Mutating an antibody Fv against CspC

The target is cold shock-like protein CspC from Escherichia coli: AKIKGQVKWFNESKGFGFITPADGSKDVFVHFSAIQGNGFKTLAEGQNVEFEIQDGQKGPAAVNVTAI

The starting Fv, numbered sequentially along each chain: VH: EVTLKESGPALVKPTQTLTLTCTFSGFSLSTDDLEGGWIRQPPGKALEWLANIYYLDKKFYNPSLKNRLTISKDTSKNQVVLTMTNMDPVDTATYYCARGEGRTFAVWGQGTMVTVSS VL: DIQMTQSPSSLSASVGDRVTITCLASEDINNYLAWYQQKPGKAPKLLIYAASTLQSGVPSRFSGSGSGTDYTLTISSLQPEDFATYYCQQYYSFPLTFGGGTKVEIK

This is the structural model for those sequences.
Amino acid sequence: AKIKGQVKWFNESKGFGFITPADGSKDVFVHFSAIQGNGFKTLAEGQNVEFEIQDGQKGPAAVNVTAI
Amino acid sequence: EVTLKESGPALVKPTQTLTLTCTFSGFSLSTDDLEGGWIRQPPGKALEWLANIYYLDKKFYNPSLKNRLTISKDTSKNQVVLTMTNMDPVDTATYYCARGEGRTFAVWGQGTMVTVSS
Amino acid sequence: DIQMTQSPSSLSASVGDRVTITCLASEDINNYLAWYQQKPGKAPKLLIYAASTLQSGVPSRFSGSGSGTDYTLTISSLQPEDFATYYCQQYYSFPLTFGGGTKVEIK
């Protein structure tokens, strides 16, 4: 199921960052390749997003990330 | 320091499937994920991007070759693997694996020449 | 797909010359552009990313400029080790695409 959250930070050149879920759960890793949409896949600090969580080597990670 | 090395056959016959392996060295899985891509270069011609694989197995392919390419990774062996089906003489090229920060290619293997010929 | 057109395809220059290579994108790529140097028989080497940021260890005689669709690589004073083929690459969107290359030869 989709979860709402805000981007905590995102390093554009390295292509990753963290999202703070709106439900108060632990911050979730996000890689640029998980971002949906056209053009350059990046996120801005404070941006509202919807996403799903999948377990990865770096702990829980966001997938199917869309701007809202 | 991360280094990359390609391995695979130097000669394949038309219609055969090419499998190339890129082995990463100097890489720590505790701090880095296995991500990489493949680029080819026919003799005397320009570079052509083939495919990339990223975190959580997210894959991107050159759409002109999409039905012929498969990229995968084996984290237990620090390897990224490219498979290309139905090889043709026009596919004769040097094949490079590469890794970058994000979407550029900062570290390249030495390349491996693949000749497609009867 | 974003097409990258490099010009010239080749040039001849002397040691010490100022060399300029142009890369045109078929649509706005918002400075998501890299430059690579490739010597014969060797893999490409990343020189510049984000249109103008020098990769670590790259000599300061290399510089990148431009915006939108028009980008330029400049070598301010050509050195013997700079004779190579240069490629631009956009990384704004997939598929990633390279320019056709510019061969820089000694006059």

All structures and binding effects here, however believable, are computed rather than measured.

1. In the starting design, our first reference, heavy Y55 touches target F29, H31, Q57 and K58, while heavy E101, G102 and R103 lie by target K14, F32 and F40. What does heavy Y55S+E101S+G102T+R103F do? The modelled interaction gets much weaker. No reliable pose emerges, possibly because side chains that hydrogen-bond to the target backbone are gone.

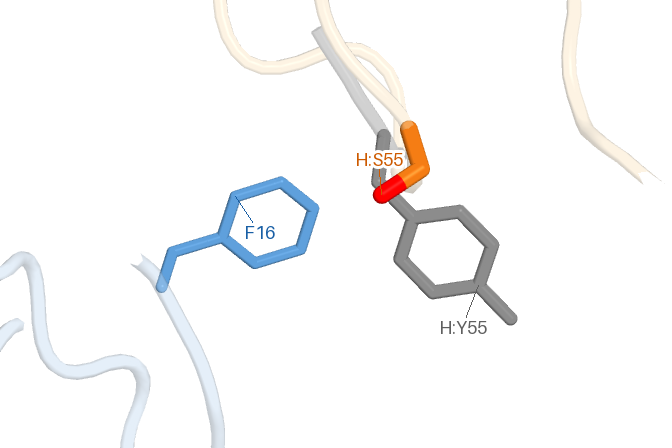
Heavy Y55S near target F16, with the old binder overlaid on the new pose, the old side chain gray, the new orange and the target blue. In every panel, a dashed line is a polar contact in that particular model; some don't hold up in repeat predictions, and the text doesn't count them.

2. Heavy E35 hydrogen-bonds to target H31, heavy R103 to the target K41 backbone, and light Y32 to target E12. How does heavy E35G+R103Y with light Y32R fare? It is expected to be a weaker binder. Heavy Y103 keeps the backbone bond and light R32 forms a salt bridge with target E12, but light Y91 and F94 leave target F40 and F32, which may outweigh the gains.

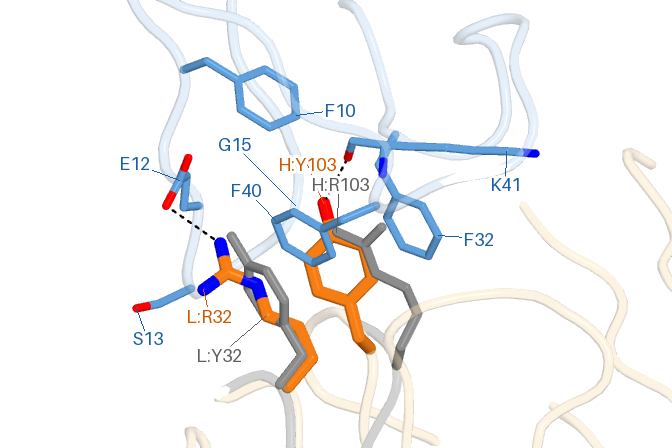
Heavy R103Y and light Y32R near target E12, F32, F40 and K41.

3. What about heavy E35H+L56A+R103Y, replacing residues that rest on target H31, Q54 and the F32/F40 pair, respectively? This is expected to reduce affinity sharply. The pose is too uncertain to show why.

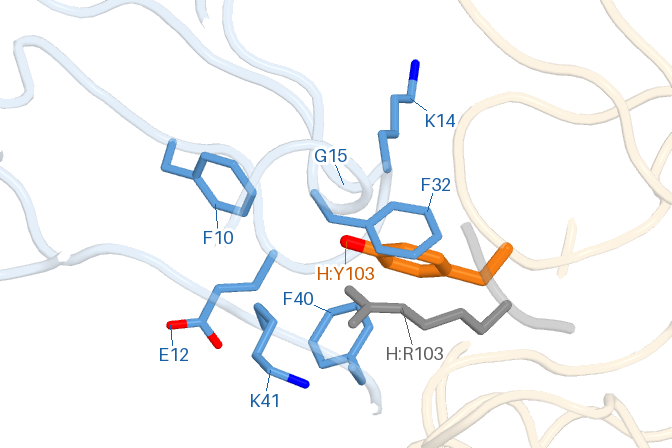
Heavy R103Y beside target G15, F32, F40 and K41.

4. Heavy E35, K58 and E101 meet target H31, S33 and K14, and light F94 meets target F32. What follows from heavy E35G+K58F+E101R with light F94E? A far weaker binder is expected. No dependable contacts explain this, though the altered charges may contribute.

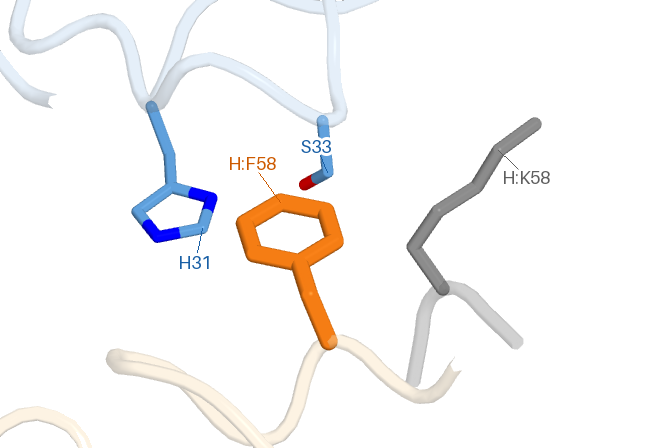
Heavy K58F beside target H31 and S33.

5. Heavy S30 has no steady partner, light Y32 touches target E12 and F40, and light F94 touches target F32. What does heavy S30L with light Y32R+F94Y bring? Predicted affinity is about unchanged. Light R32 pairs with target E12, while light Y94 only grazes target F32, so gain and loss may cancel.

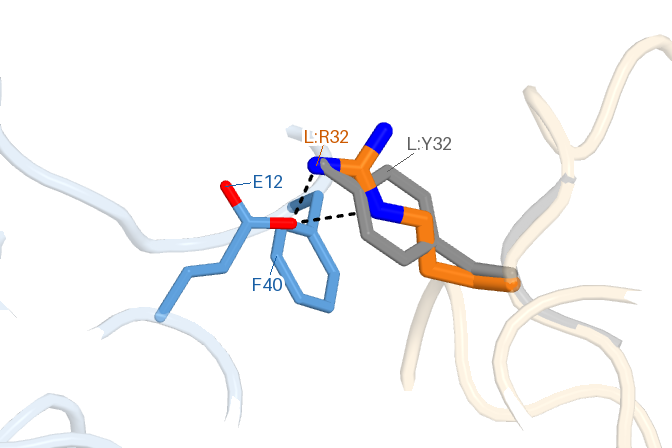
Light Y32R with target E12 and F40.

6. How does heavy K58Q+E101Y+R103F do, where the old residues lie against target S33, K14 and the F32/F40 pair? The modelled interaction gets far weaker. The pose is unresolved, so none of the three mutations can be singled out.

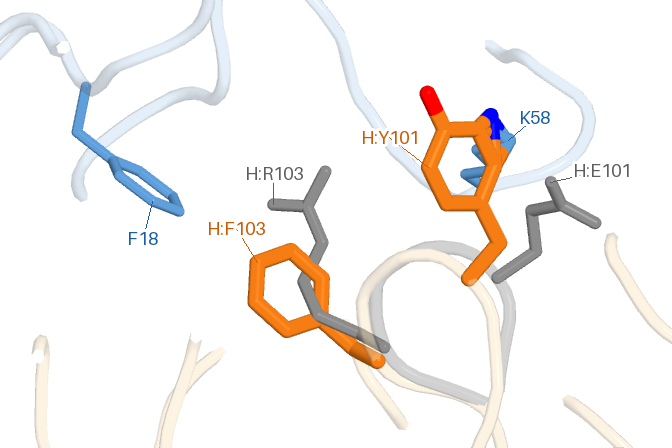
Heavy R103F+E101Y near target F18 and K58, with the old binder overlaid.

7. Heavy D32 brushes target K58, heavy E35 bonds to target H31, light Y32 bonds to target E12, and light L96 lacks a steady contact. What comes of heavy D32P+E35G with light Y32K+L96Y? It is expected to enhance affinity and becomes the reference. Heavy P32 settles against target F29 and K58, and light K32 makes a salt bridge with target E12 while still touching F40. Heavy G35 loses contact, and light Y96 skims target F32. Nonpolar packing and charge pairing plausibly share the credit.

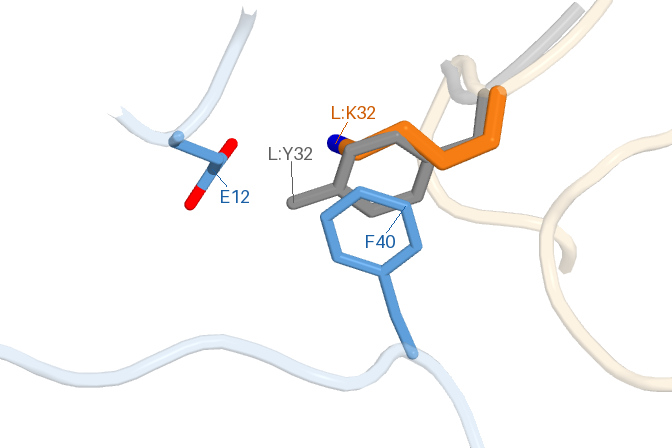
Light Y32K with target E12 and F40.

8. Heavy Y55 and L56 contact target F29, Q57 and Q54, while light K32 and Y92 cover target E12, G39 and F40. What happens with heavy Y55N+L56E and light K32Y+Y92L? The variant is expected to be a much weaker binder. It cannot be placed reliably, and losing two aromatic rings and a salt bridge may be why.

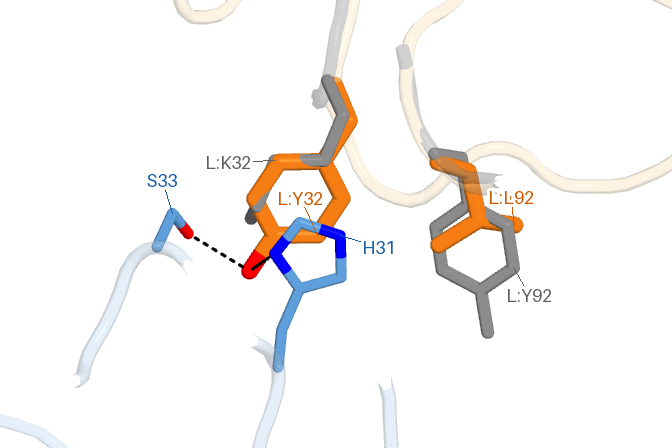
Light K32Y+Y92L near target H31 and S33, with the old binder overlaid.

9. Heavy S30 grazes target Q57 and K58, heavy K58 meets target S33, heavy R103 bonds to the target E12 and K41 backbones, and light F94 touches target K41. How does heavy S30D+K58N+R103K with light F94S compare? A large drop in affinity is expected, with no trustworthy pose. Lysine keeps arginine's charge but may fail to span both backbone sites, though this round does not isolate it.

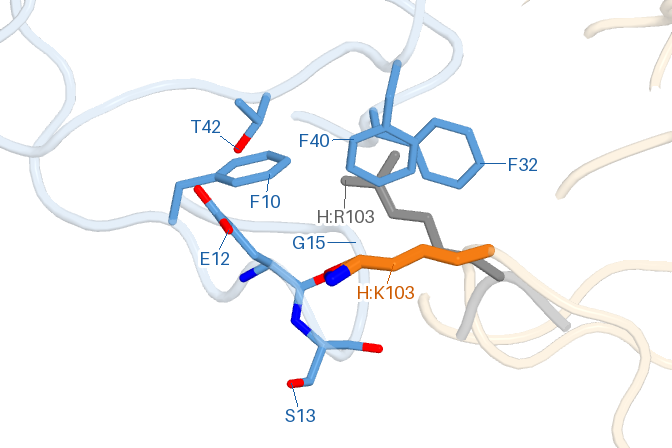
Heavy R103K near target E12, F32 and F40.

10. Heavy P32 and Y55 share target F29, heavy F60 touches target S33 and K41, and light Y92 lies on target G39 and F40. What of heavy P32S+Y55T+F60Y with light Y92S? The modelled interaction weakens greatly. The pose is unclear, but trading three rings for small polar groups probably costs packing.

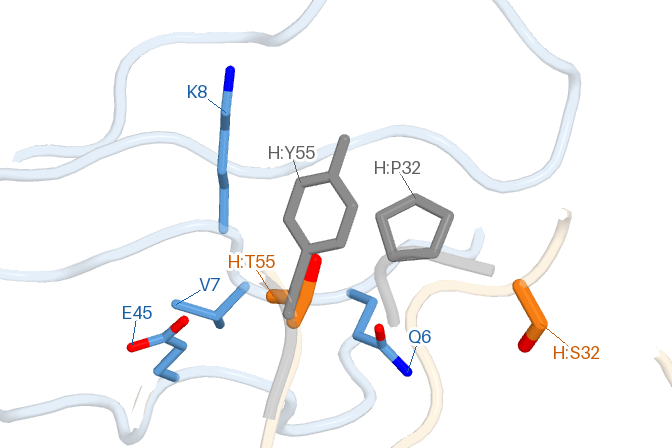
Heavy Y55T+P32S near target Q6, V7, K8 and E45, with the old binder overlaid.

11. Heavy S30 only skims target Q57 and K58, and light N30 and N31 have no steady partners. What does heavy S30D with light N30D+N31K change? It is expected to be a slightly stronger binder and becomes the reference. Heavy D30 rests against target K58, and heavy Y55 gains contacts with target K58, G59 and A61. Neither light mutation makes steady contact, so the acid beside a target lysine is a plausible, unproven cause.

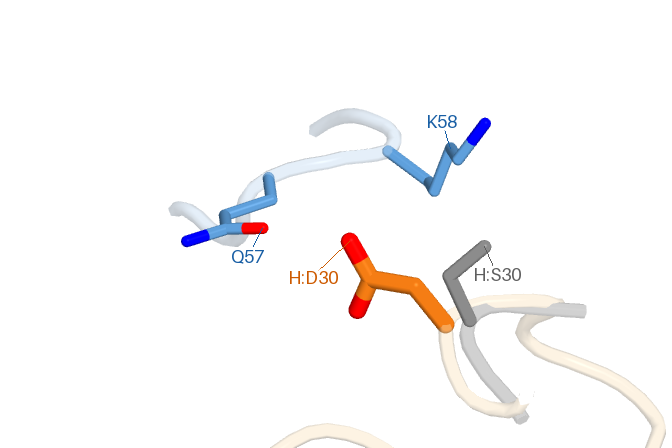
Heavy S30D with target Q57 and K58.

12. Heavy K58 touches target S33, heavy F60 target S33 and K41, and light F94 target F32, while heavy G100 has no stable contact. Where does heavy K58F+F60L+G100I with light F94E lead? The modelled interaction gets stronger, and all four mutations join the reference. Heavy F58 covers target H31, A34, A61 and V63, heavy L60 meets target F32 and S33, and heavy I100 stays out of contact. Salt bridges link light E94 to target K41 and heavy D30 to target K58. Covering a largely nonpolar patch and matching charges probably both help. Context seems to matter, since heavy K58F and light F94E also appear in round 4.

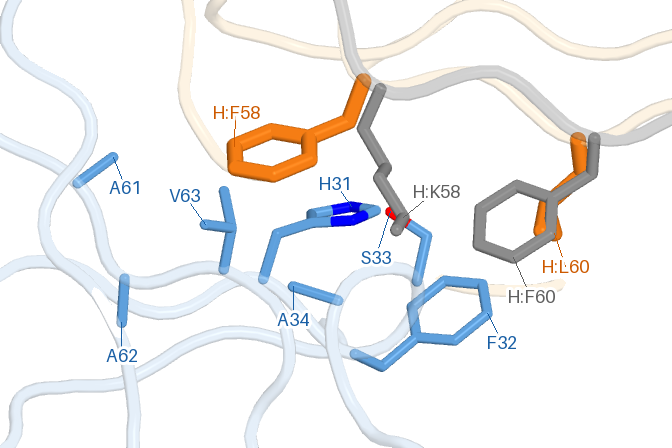
Heavy K58F+F60L near target H31, F32, S33, A34, A61 and V63, with the old binder overlaid.

13. Heavy Y54 lies along target H31 to S33, heavy L56 touches target F29 and K58, and heavy R103 bridges the target E12 and K41 backbones. What does heavy Y54F+L56E+R103Q do? It is expected to reduce affinity. Heavy F54 packs as before, heavy E56 leaves target F29 but bonds to the target Q57 and K58 backbones, and heavy Q103 loses the bond to target K41. Those losses may outweigh the new bonds.

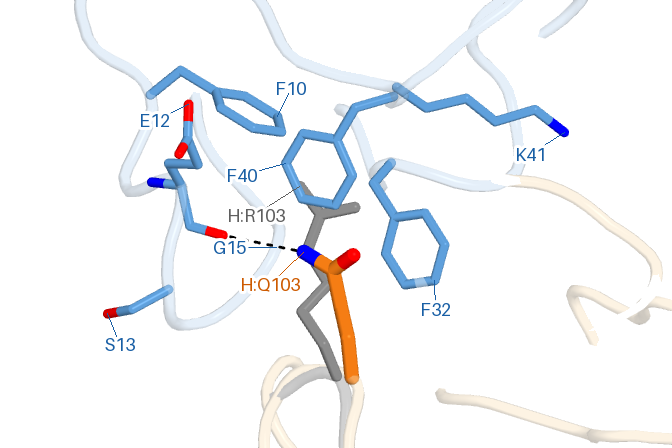
Heavy R103Q with target E12, F32, F40 and K41.

14. Heavy L60 and, faintly, light Y96 touch target F32, while light K32 and E94 pair with target E12 and K41. What if they revert, through heavy L60F and light K32Y+E94F+Y96L? The result is expected to be a far weaker binder. Light Y32 and F94 touch the same target residues without salt bridges, and heavy F58 slips from target H31, A61 and V63 toward S33. Both changes probably hurt.

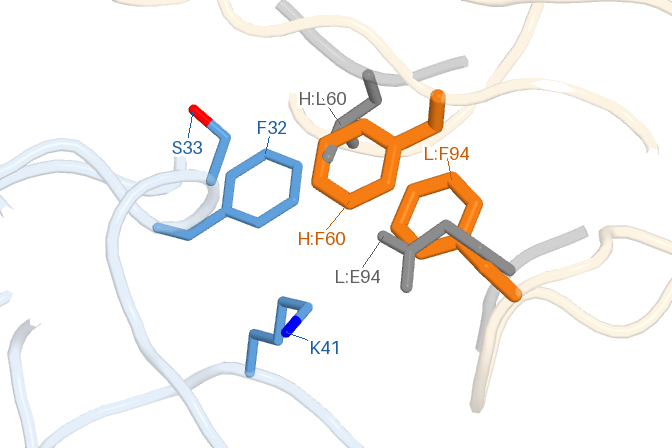
Heavy L60F and light E94F with target F32, S33 and K41.

15. Heavy D30 pairs with target K58, heavy P32 rests on target F16 and F29, heavy F58 covers the target V63 patch, and light K32 pairs with target E12. How does heavy D30S+P32D+F58K with light K32Y fare? The modelled interaction gets much weaker. The pose moves, both salt bridges vanish, heavy D32 loses contact and heavy K58 meets only target S33. The combined loss is the likely cause.

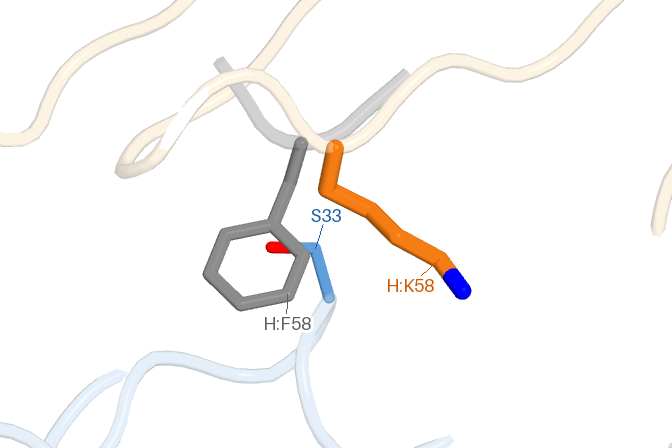
Heavy F58K near target S33, with the old binder overlaid.

16. Heavy P32, heavy F58 and light K32 hold those same contacts, and heavy R103 lies across target F32 and F40. What does heavy P32E+F58K+R103Y with light K32R yield? The modelled interaction stays about level, and the reference stands. In a shifted pose, heavy Y103 covers target G15, F32 and F40 and bonds to the target K41 backbone. Heavy E32 and K58 make little contact, and light R32 forms no salt bridge. New bonds from heavy D30 and T31 to target Q57 and K58 may compensate, but the contacts do not fully explain the result.

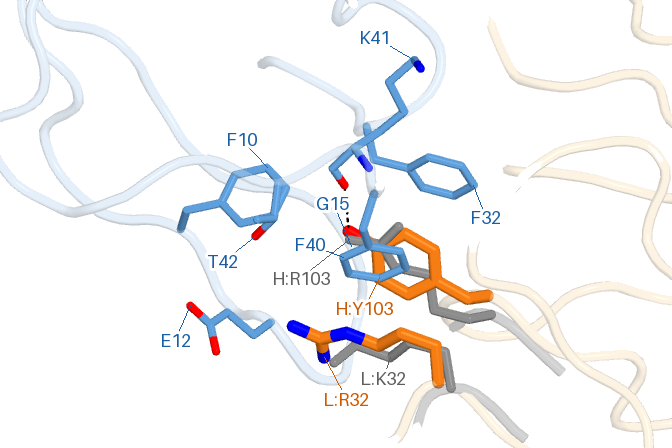
Heavy R103Y and light K32R with target E12, G15, F32, F40 and K41.

The best design combines rounds 7, 11 and 12, and is expected to be a far stronger binder than the start: VH: EVTLKESGPALVKPTQTLTLTCTFSGFSLDTPDLGGGWIRQPPGKALEWLANIYYLDFKLYNPSLKNRLTISKDTSKNQVVLTMTNMDPVDTATYYCARIEGRTFAVWGQGTMVTVSS VL: DIQMTQSPSSLSASVGDRVTITCLASEDIDKKLAWYQQKPGKAPKLLIYAASTLQSGVPSRFSGSGSGTDYTLTISSLQPEDFATYYCQQYYSEPYTFGGGTKVEIK

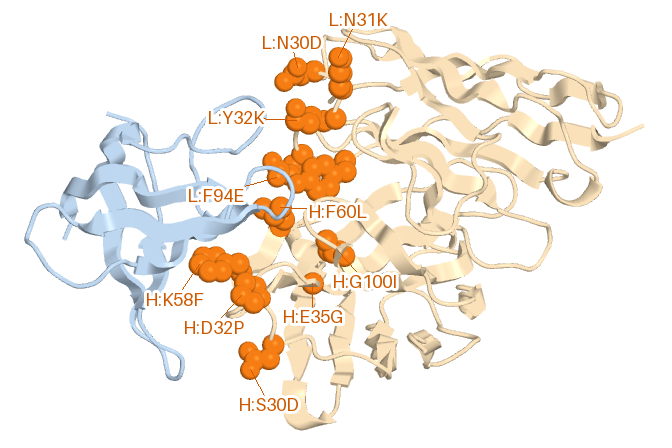
The final complex, with the target pale blue, the binder pale orange and mutated side chains as orange spheres.

The predictions favor nonpolar packing on the target's exposed rings, bordered by complementary charges. Heavy P32, Y55 and L56 cover target F29, heavy Y54 and L60 meet target F32, light Y92 lies on target F40, and aromatic heavy F58 covers the target V63 patch. Arginine at heavy 103 adds packing and backbone hydrogen bonds. Acids at heavy 30 and light 94 suit target K58 and K41, and lysine at light 32 suits target E12.

The predictions disfavor combinations that shrink heavy Y55 or light Y92, put phenylalanine, lysine or glutamine at heavy 103, or remove several salt bridges together. Every round changes several residues, so no single one is shown to be essential, and round 16 suggests that another pose can do about as well.